Scientist: The target is a bacterial nucleotidyltransferase family protein: MSARIEIPHDRIAEFCQRWRVRKMALFGSVIRDDFTPESDVDVLVEFRIGWNPGLRFFGEMPDELSQILSRKVDLNTAQDLSPYFRQEVLDEAEVIYDQA

The starting minibinder is: SVVERIEKKLKELLKLLKKSPSKKKLEENKPELKKLFEEIHADLQEFKEILKQQYKQADEELLNAYNSLQDEFNDAFKVKESKVEKFKNQ

Folding the sequences together gives this model.
Amino acid sequence: MSARIEIPHDRIAEFCQRWRVRKMALFGSVIRDDFTPESDVDVLVEFRIGWNPGLRFFGEMPDELSQILSRKVDLNTAQDLSPYFRQEVLDEAEVIYDQA
Amino acid sequence: SVVERIEKKLKELLKLLKKSPSKKKLEENKPELKKLFEEIHADLQEFKEILKQQYKQADEELLNAYNSLQDEFNDAFKVKESKVEKFKNQ
């Protein structure tokens, strides 16, 4: 539905520009009623065509985003999502940055 | 290794897809296909966790293996969905 955390949009936009993210969305408990203070924030990113962060996707990138959102981030691409639930997740995700 | 485990299950999955050439066979095999897709996805998530924990020590070969297995897994799912759509009105 909508994010259960405060989104610092200026910092998110700066982050996405540096990491060449064209779209970022939230999914999982952070946009539902079952979100708790102990919940990780599930984040979905789509990169600009032809670019990827390599190994930094697994460490530096989510660590930096966790500092921006003040919560542990679980960073995902569409390819990482379960294919049985992928389209449902994509349809329900709350877009918080879109380079458009 | 997690790579070998995923490779073995992917071979099994692809064989099962080849044994599903019709609506009847696909429906018969759907429970086993679902189980294999779920198991391989779980193994890929384990692999992702290994990459996260070994971030500073990981090399390009391990990253390439993860990406290649993820691509093959998702391609197999696309093949399954294509069969579902093809047989939809049979």

Colleague: All structures and binding effects here are computed estimates that experiments would have to confirm.

Scientist: Binder N74, in helix 3, hydrogen-bonds to target R86 and the backbone of target Q79. Suppose N74→Q were present. Would the mutant bind more poorly?

Colleague: No, it is predicted to bind far better, and becomes our reference. Glutamine keeps those bonds and also rests against Q79, probably thanks to its extra reach. Binder K48 gains packing with target D80.

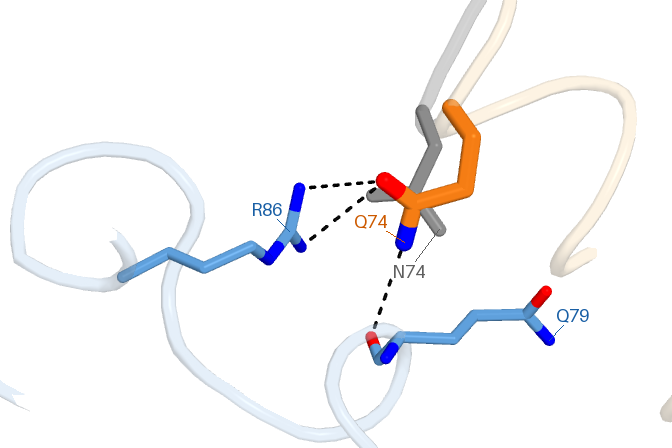
N74→Q, with the old side chain gray, the new one orange, and target Q79 and R86 blue. Dashes in these pictures mark polar contacts in a single prediction; only those that persist from model to model count as bonds in the text.

Scientist: Consider D71→P, where the helix 3 aspartate grazes target Q79. Does it raise, lower or preserve binding?

Colleague: It lowers predicted binding sharply, leaving no reliable docking. Proline lacks a backbone amide hydrogen and probably disrupts the helix.

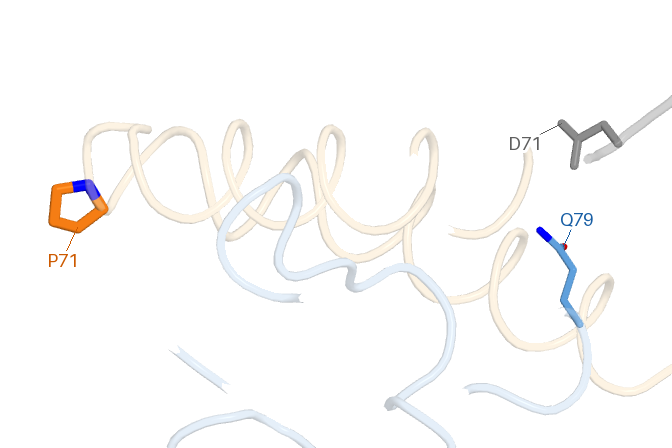
D71→P overlaid on the reference pose, beside target Q79.

Scientist: Binder H41, in helix 2, lies against target L81 and S82. Assuming H41→Y were built, would it beat the reference?

Colleague: Probably not; it is expected to fall far short. Tyrosine touches the same residues, but binder K34 loses target Y84. The larger ring may disturb the neighboring fit.

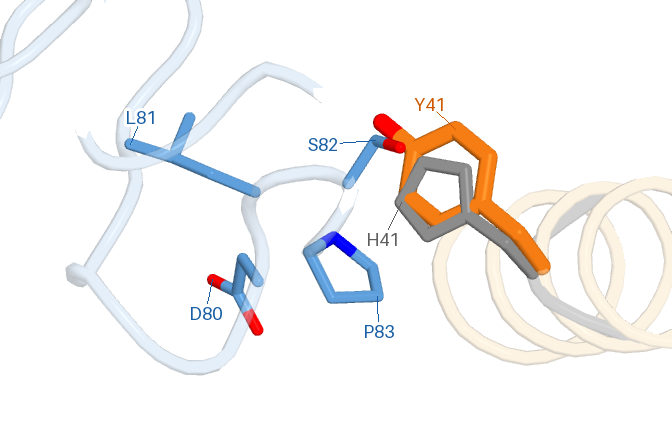
H41→Y with target D80, L81, S82 and P83.

Scientist: Binder F37, a turn earlier, meets target Y84. What happens if we go with F37→Y?

Colleague: Modelled binding gets much weaker, with no dependable placement. The added hydroxyl may be crowded, or buried without a partner.

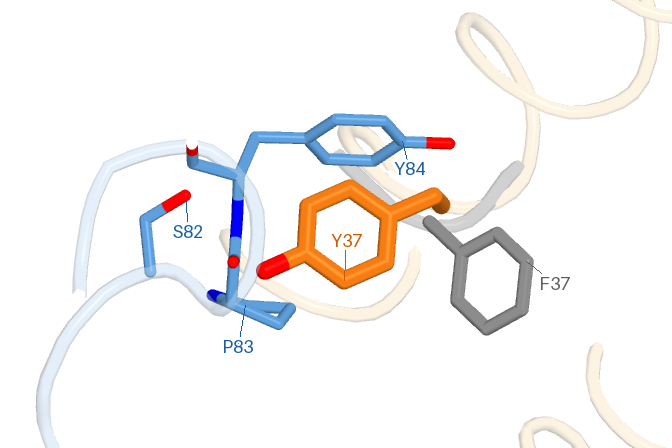
F37→Y on the reference pose, near target S82, P83 and Y84.

Scientist: Binder D59, in a loop, brushes target L55. What's the outcome of D59→L?

Colleague: A large predicted reduction, and the docking becomes uncertain. That faint contact doesn't explain it; perhaps aspartate supports the loop's shape.

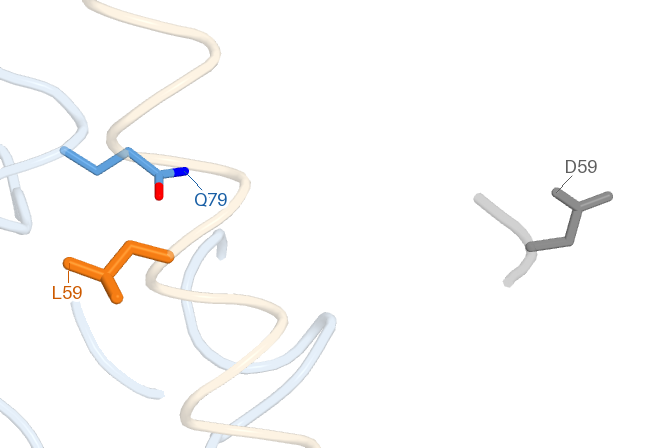
D59→L on the reference pose, with target Q79.

Scientist: Suppose H41→M replaced the histidine against target L81 and S82. Would that make a poorer binder?

Colleague: Yes, far poorer in the predictions, with no convincing complex. Since tyrosine also loses, histidine's compact, polar ring may be what fits here.

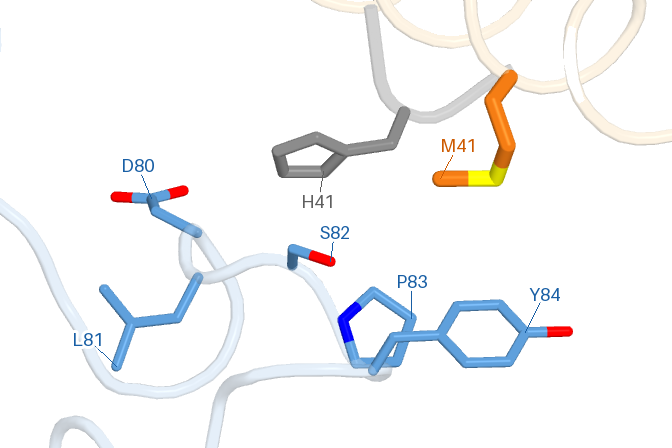
H41→M on the reference pose, along target D80 to Y84.

Scientist: Binder K52, in helix 2, lies on target F58 and forms a salt bridge with target D74. Consider K52→Y. Does binding rise, fall or hold?

Colleague: Computed binding falls steeply, and the placement is unresolved. Tyrosine cannot supply lysine's positive charge, so losing the salt bridge is a likely cause.

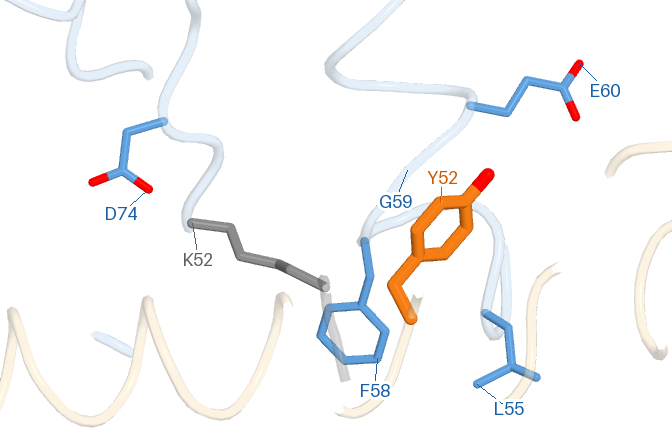
K52→Y with target L55, F58, G59, E60 and D74.

Scientist: Binder K34 and F37 touch target Y84, while binder L63 nestles against target G54, L55 and F58. Would a mutant with K34→R, F37→P and L63→K beat the reference?

Colleague: Probably not; it is predicted to be far weaker, without a trustworthy pose. Proline could bend helix 2 and lysine could put charge in a nonpolar patch, but the mutations' effects can't be separated.

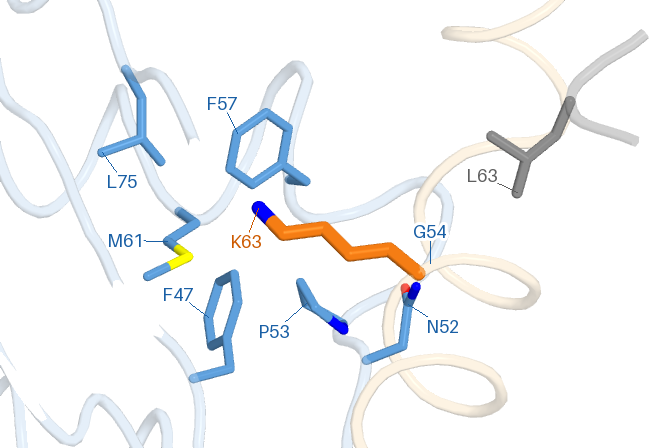
L63→K on the reference pose, near target P53, G54 and F57.

Scientist: Back to binder D59 and its light touch on target L55. What happens with D59→H?

Colleague: Expected binding weakens greatly, and no clear docking emerges. With both leucine and histidine losing, aspartate's small size or charge may matter to the loop.

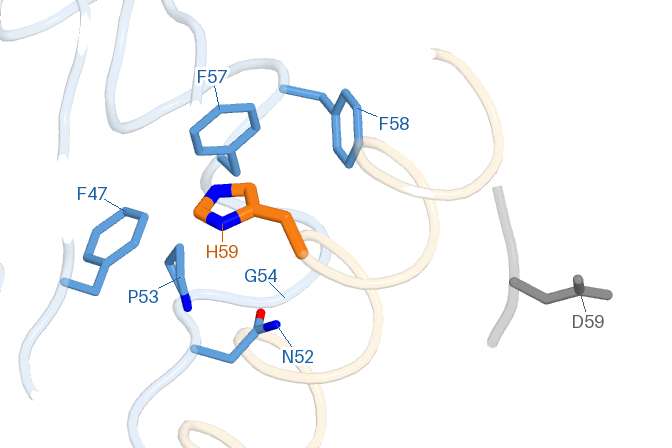
D59→H on the reference pose, with target G54, F57 and F58.

Scientist: Binder Q74 rests on target Q79, hydrogen-bonding to its backbone and to target R86. What's the outcome of Q74→D?

Colleague: A predicted improvement, making this the reference. Aspartate hydrogen-bonds to Q79 and forms a salt bridge with R86, while binder Q70 gains a hydrogen bond to target D80. Aspartate is about the size of the original asparagine, so charge likely explains its advantage over both amides.

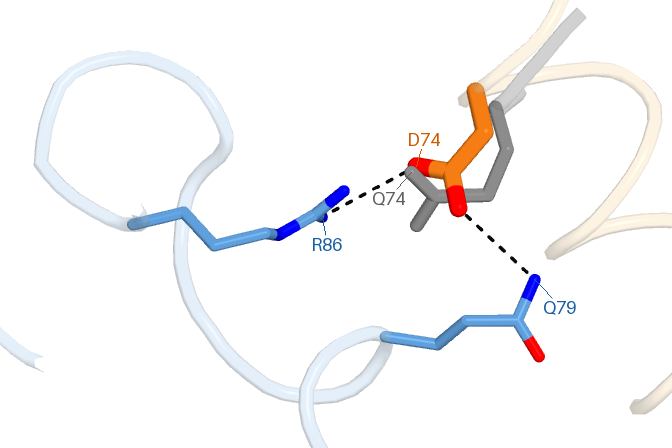
Q74→D with target Q79 and R86.

Scientist: Binder L14, in helix 1, has no stable target contact. Binder Y55, in the loop, touches target F58 and G59, and binder F73 touches target P83. Suppose L14→K, Y55→W and F73→Y were present. Would binding suffer?

Colleague: No, it is computed to improve, and all three enter the reference. K14 still has no lasting contact, Y73 stays on P83, and W55 keeps its partners while adding target R56 and E60. The broader ring may help, though no mutant tests it alone.

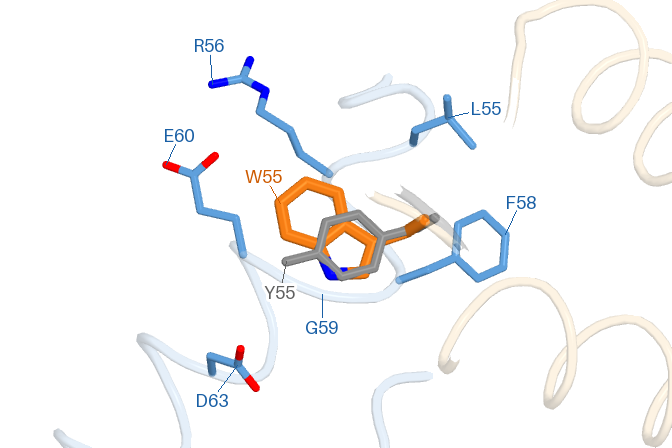
Y55→W with target R56, F58, G59 and E60.

Scientist: Consider L63→V, at the helix 3 leucine against target G54, L55 and F58. Does it raise, lower or preserve binding?

Colleague: It lowers modelled binding greatly. Valine makes no consistent contact, the binder shifts, and binder A58 leaves target L55. Valine is probably too short to anchor this patch, and also suits helices less.

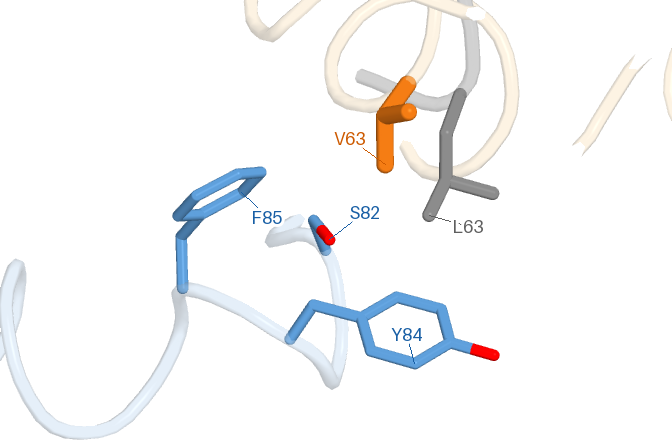
L63→V, with the old binder laid onto the new pose, near target S82, Y84 and F85.

Scientist: Binder F77, in helix 3, covers target P83 and Y84. Assuming F77→R were built, would it outdo the reference?

Colleague: Probably not; the prediction puts it far behind. Arginine keeps P83 but trades Y84 for target R86, whose positive charge likely repels it. Binder K48 also loses its packing with target D80, and binder D74 its hydrogen bond to target Q79.

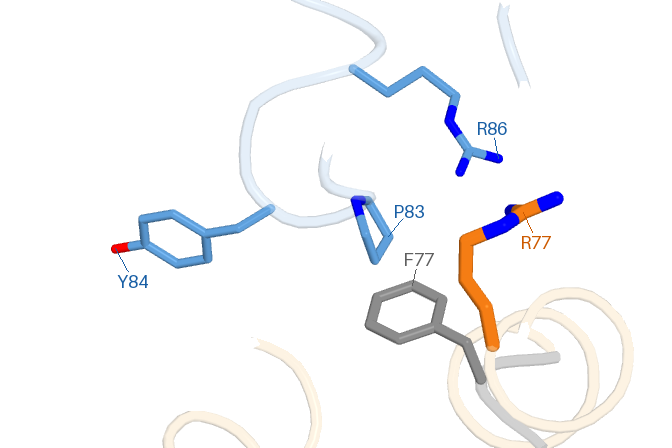
F77→R with target P83, Y84 and R86.

Scientist: Binder Q45, in helix 2, only skims target D80 in the reference. What happens if we go with Q45→N?

Colleague: Nothing really; predicted binding is roughly unchanged, so the reference keeps glutamine. Asparagine skims D80 too, suggesting this contact contributes little.

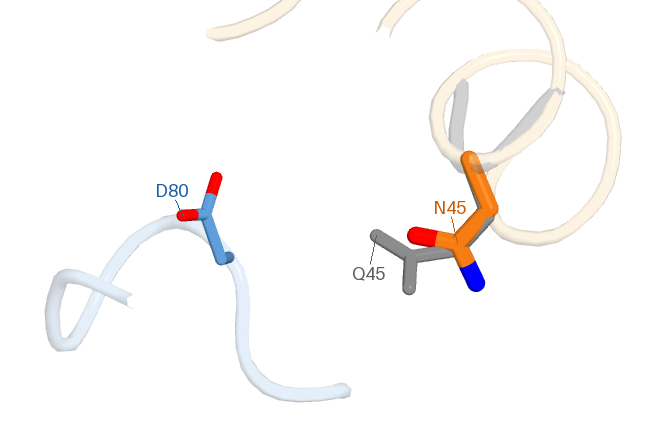
Q45→N beside target D80.

Scientist: Binder L51, also in helix 2, presses against target F58. What's the outcome of L51→H?

Colleague: A large computed reduction, with no well-defined complex. The more polar histidine probably matches that aromatic surface less well than leucine.

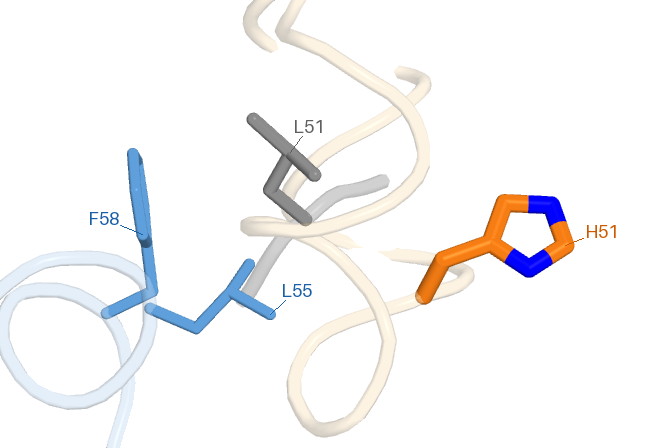
L51→H on the reference pose, beside target L55 and F58.

Scientist: Binder L33 just reaches target Y84 from helix 2. Suppose L33→H were present. Would it be a poorer binder?

Colleague: Yes, it is predicted to be poorer. Histidine touches Y84 just as faintly, so the contacts don't explain the loss.

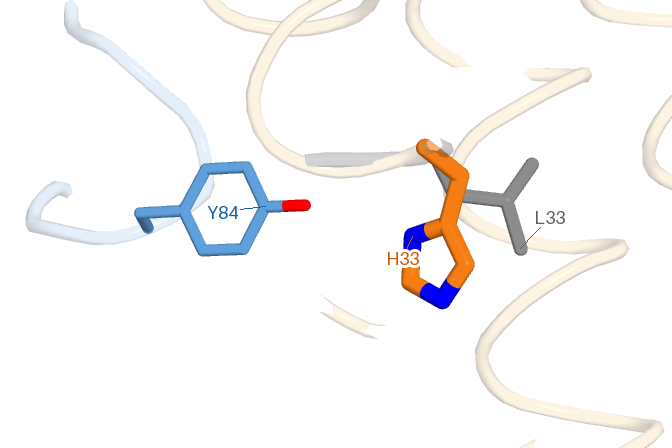
L33→H beside target Y84.

Scientist: Consider L33→A, trimming that same leucine at the edge of target Y84. Does binding rise, fall or hold?

Colleague: Modelled binding holds, and the reference stays. Alanine has no persistent target contact, so leucine's touch seems dispensable; histidine presumably brings a penalty of its own.

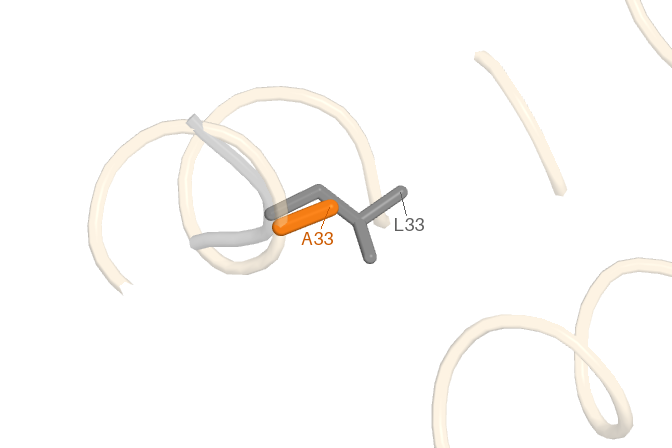
L33→A, with no target residue close enough to draw.

Scientist: Binder K48 lies against target F58 and D80, forms a salt bridge with D80, and hydrogen-bonds to target N76 and the L75 backbone. Binder Q70 touches target Q79 and hydrogen-bonds to D80, while binder D74 engages target Q79 and R86. Would K48→D, Q70→L and D74→Q together beat the reference?

Colleague: Probably not; they are expected to fall far short, with no reliable placement. D74→Q undoes an earlier gain, leucine's side chain cannot hydrogen-bond, and binder D48 may repel target D80. Each mutation's share is unknown.

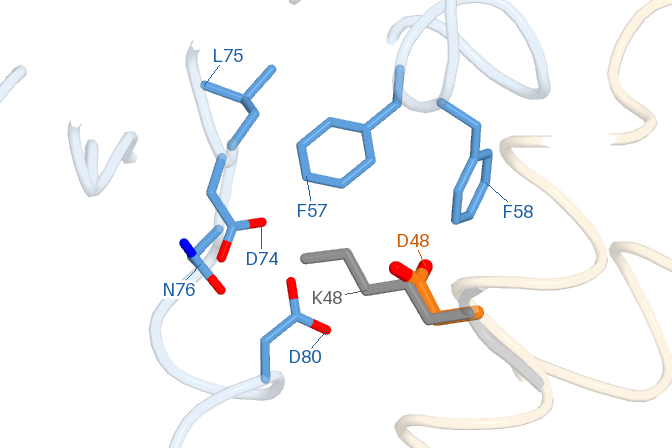
K48→D on the reference pose, with target F58, D74, L75, N76 and D80.

Scientist: Binder K34 touches target Y84, and binder K48 holds that network around target D80. Binder Y66 rests on target F58 and hydrogen-bonds to D80. What happens with K34→F, K48→N and Y66→W?

Colleague: Predicted binding gets much weaker, and the docking is uncertain. Removing K48's charge and Y66's hydroxyl could deprive D80 of partners, but no single mutation can be blamed.

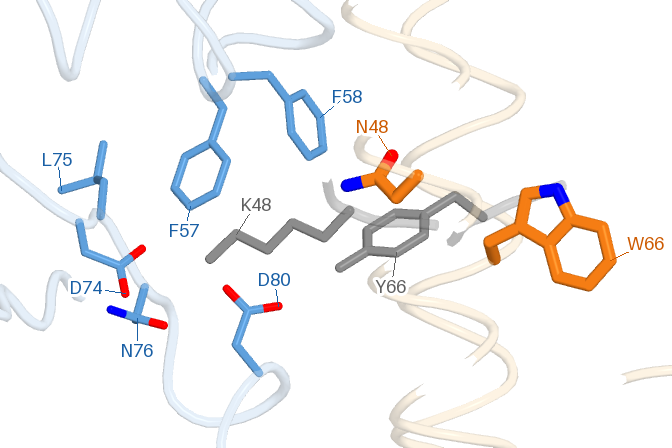
K48→N and Y66→W on the reference pose, with target F58, N76 and D80.

Scientist: Which design is best overall?

Colleague: The one carrying L14→K, Y55→W, F73→Y and N74→D. It has a confidently modelled interface and is predicted to bind far better than the start: SVVERIEKKLKELKKLLKKSPSKKKLEENKPELKKLFEEIHADLQEFKEILKQQWKQADEELLNAYNSLQDEYDDAFKVKESKVEKFKNQ

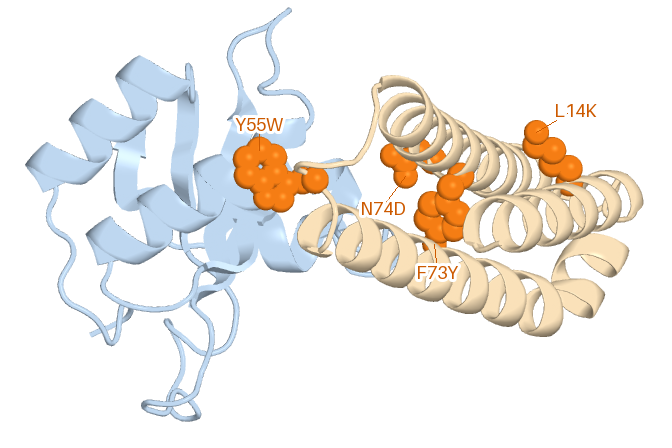
The final complex, with the target pale blue, the binder pale orange and the changed side chains as orange spheres.

Scientist: So what does this target want from a binder?

Colleague: The predictions favor covering two nonpolar patches. Around target L55 and F58, they favor leucines at binder positions 51 and 63, and possibly tryptophan at 55. Around target P83 and Y84, they favor phenylalanines at binder 37 and 77, with histidine at 41 against target L81 and S82.

They also favor complementary charges: binder D74 with target R86, binder K52 with target D74, and probably binder K48 with target D80, supported by hydrogen bonds from binder Y66 and Q70. Those last three binder residues are only varied in combinations.

Binder position 45 tolerates asparagine, and 33 tolerates alanine but not histidine. The predictions disfavor proline in the helices, replacing the binder's loop residue D59, shorter or more polar side chains at the nonpolar anchors, and positive charge beside target R86.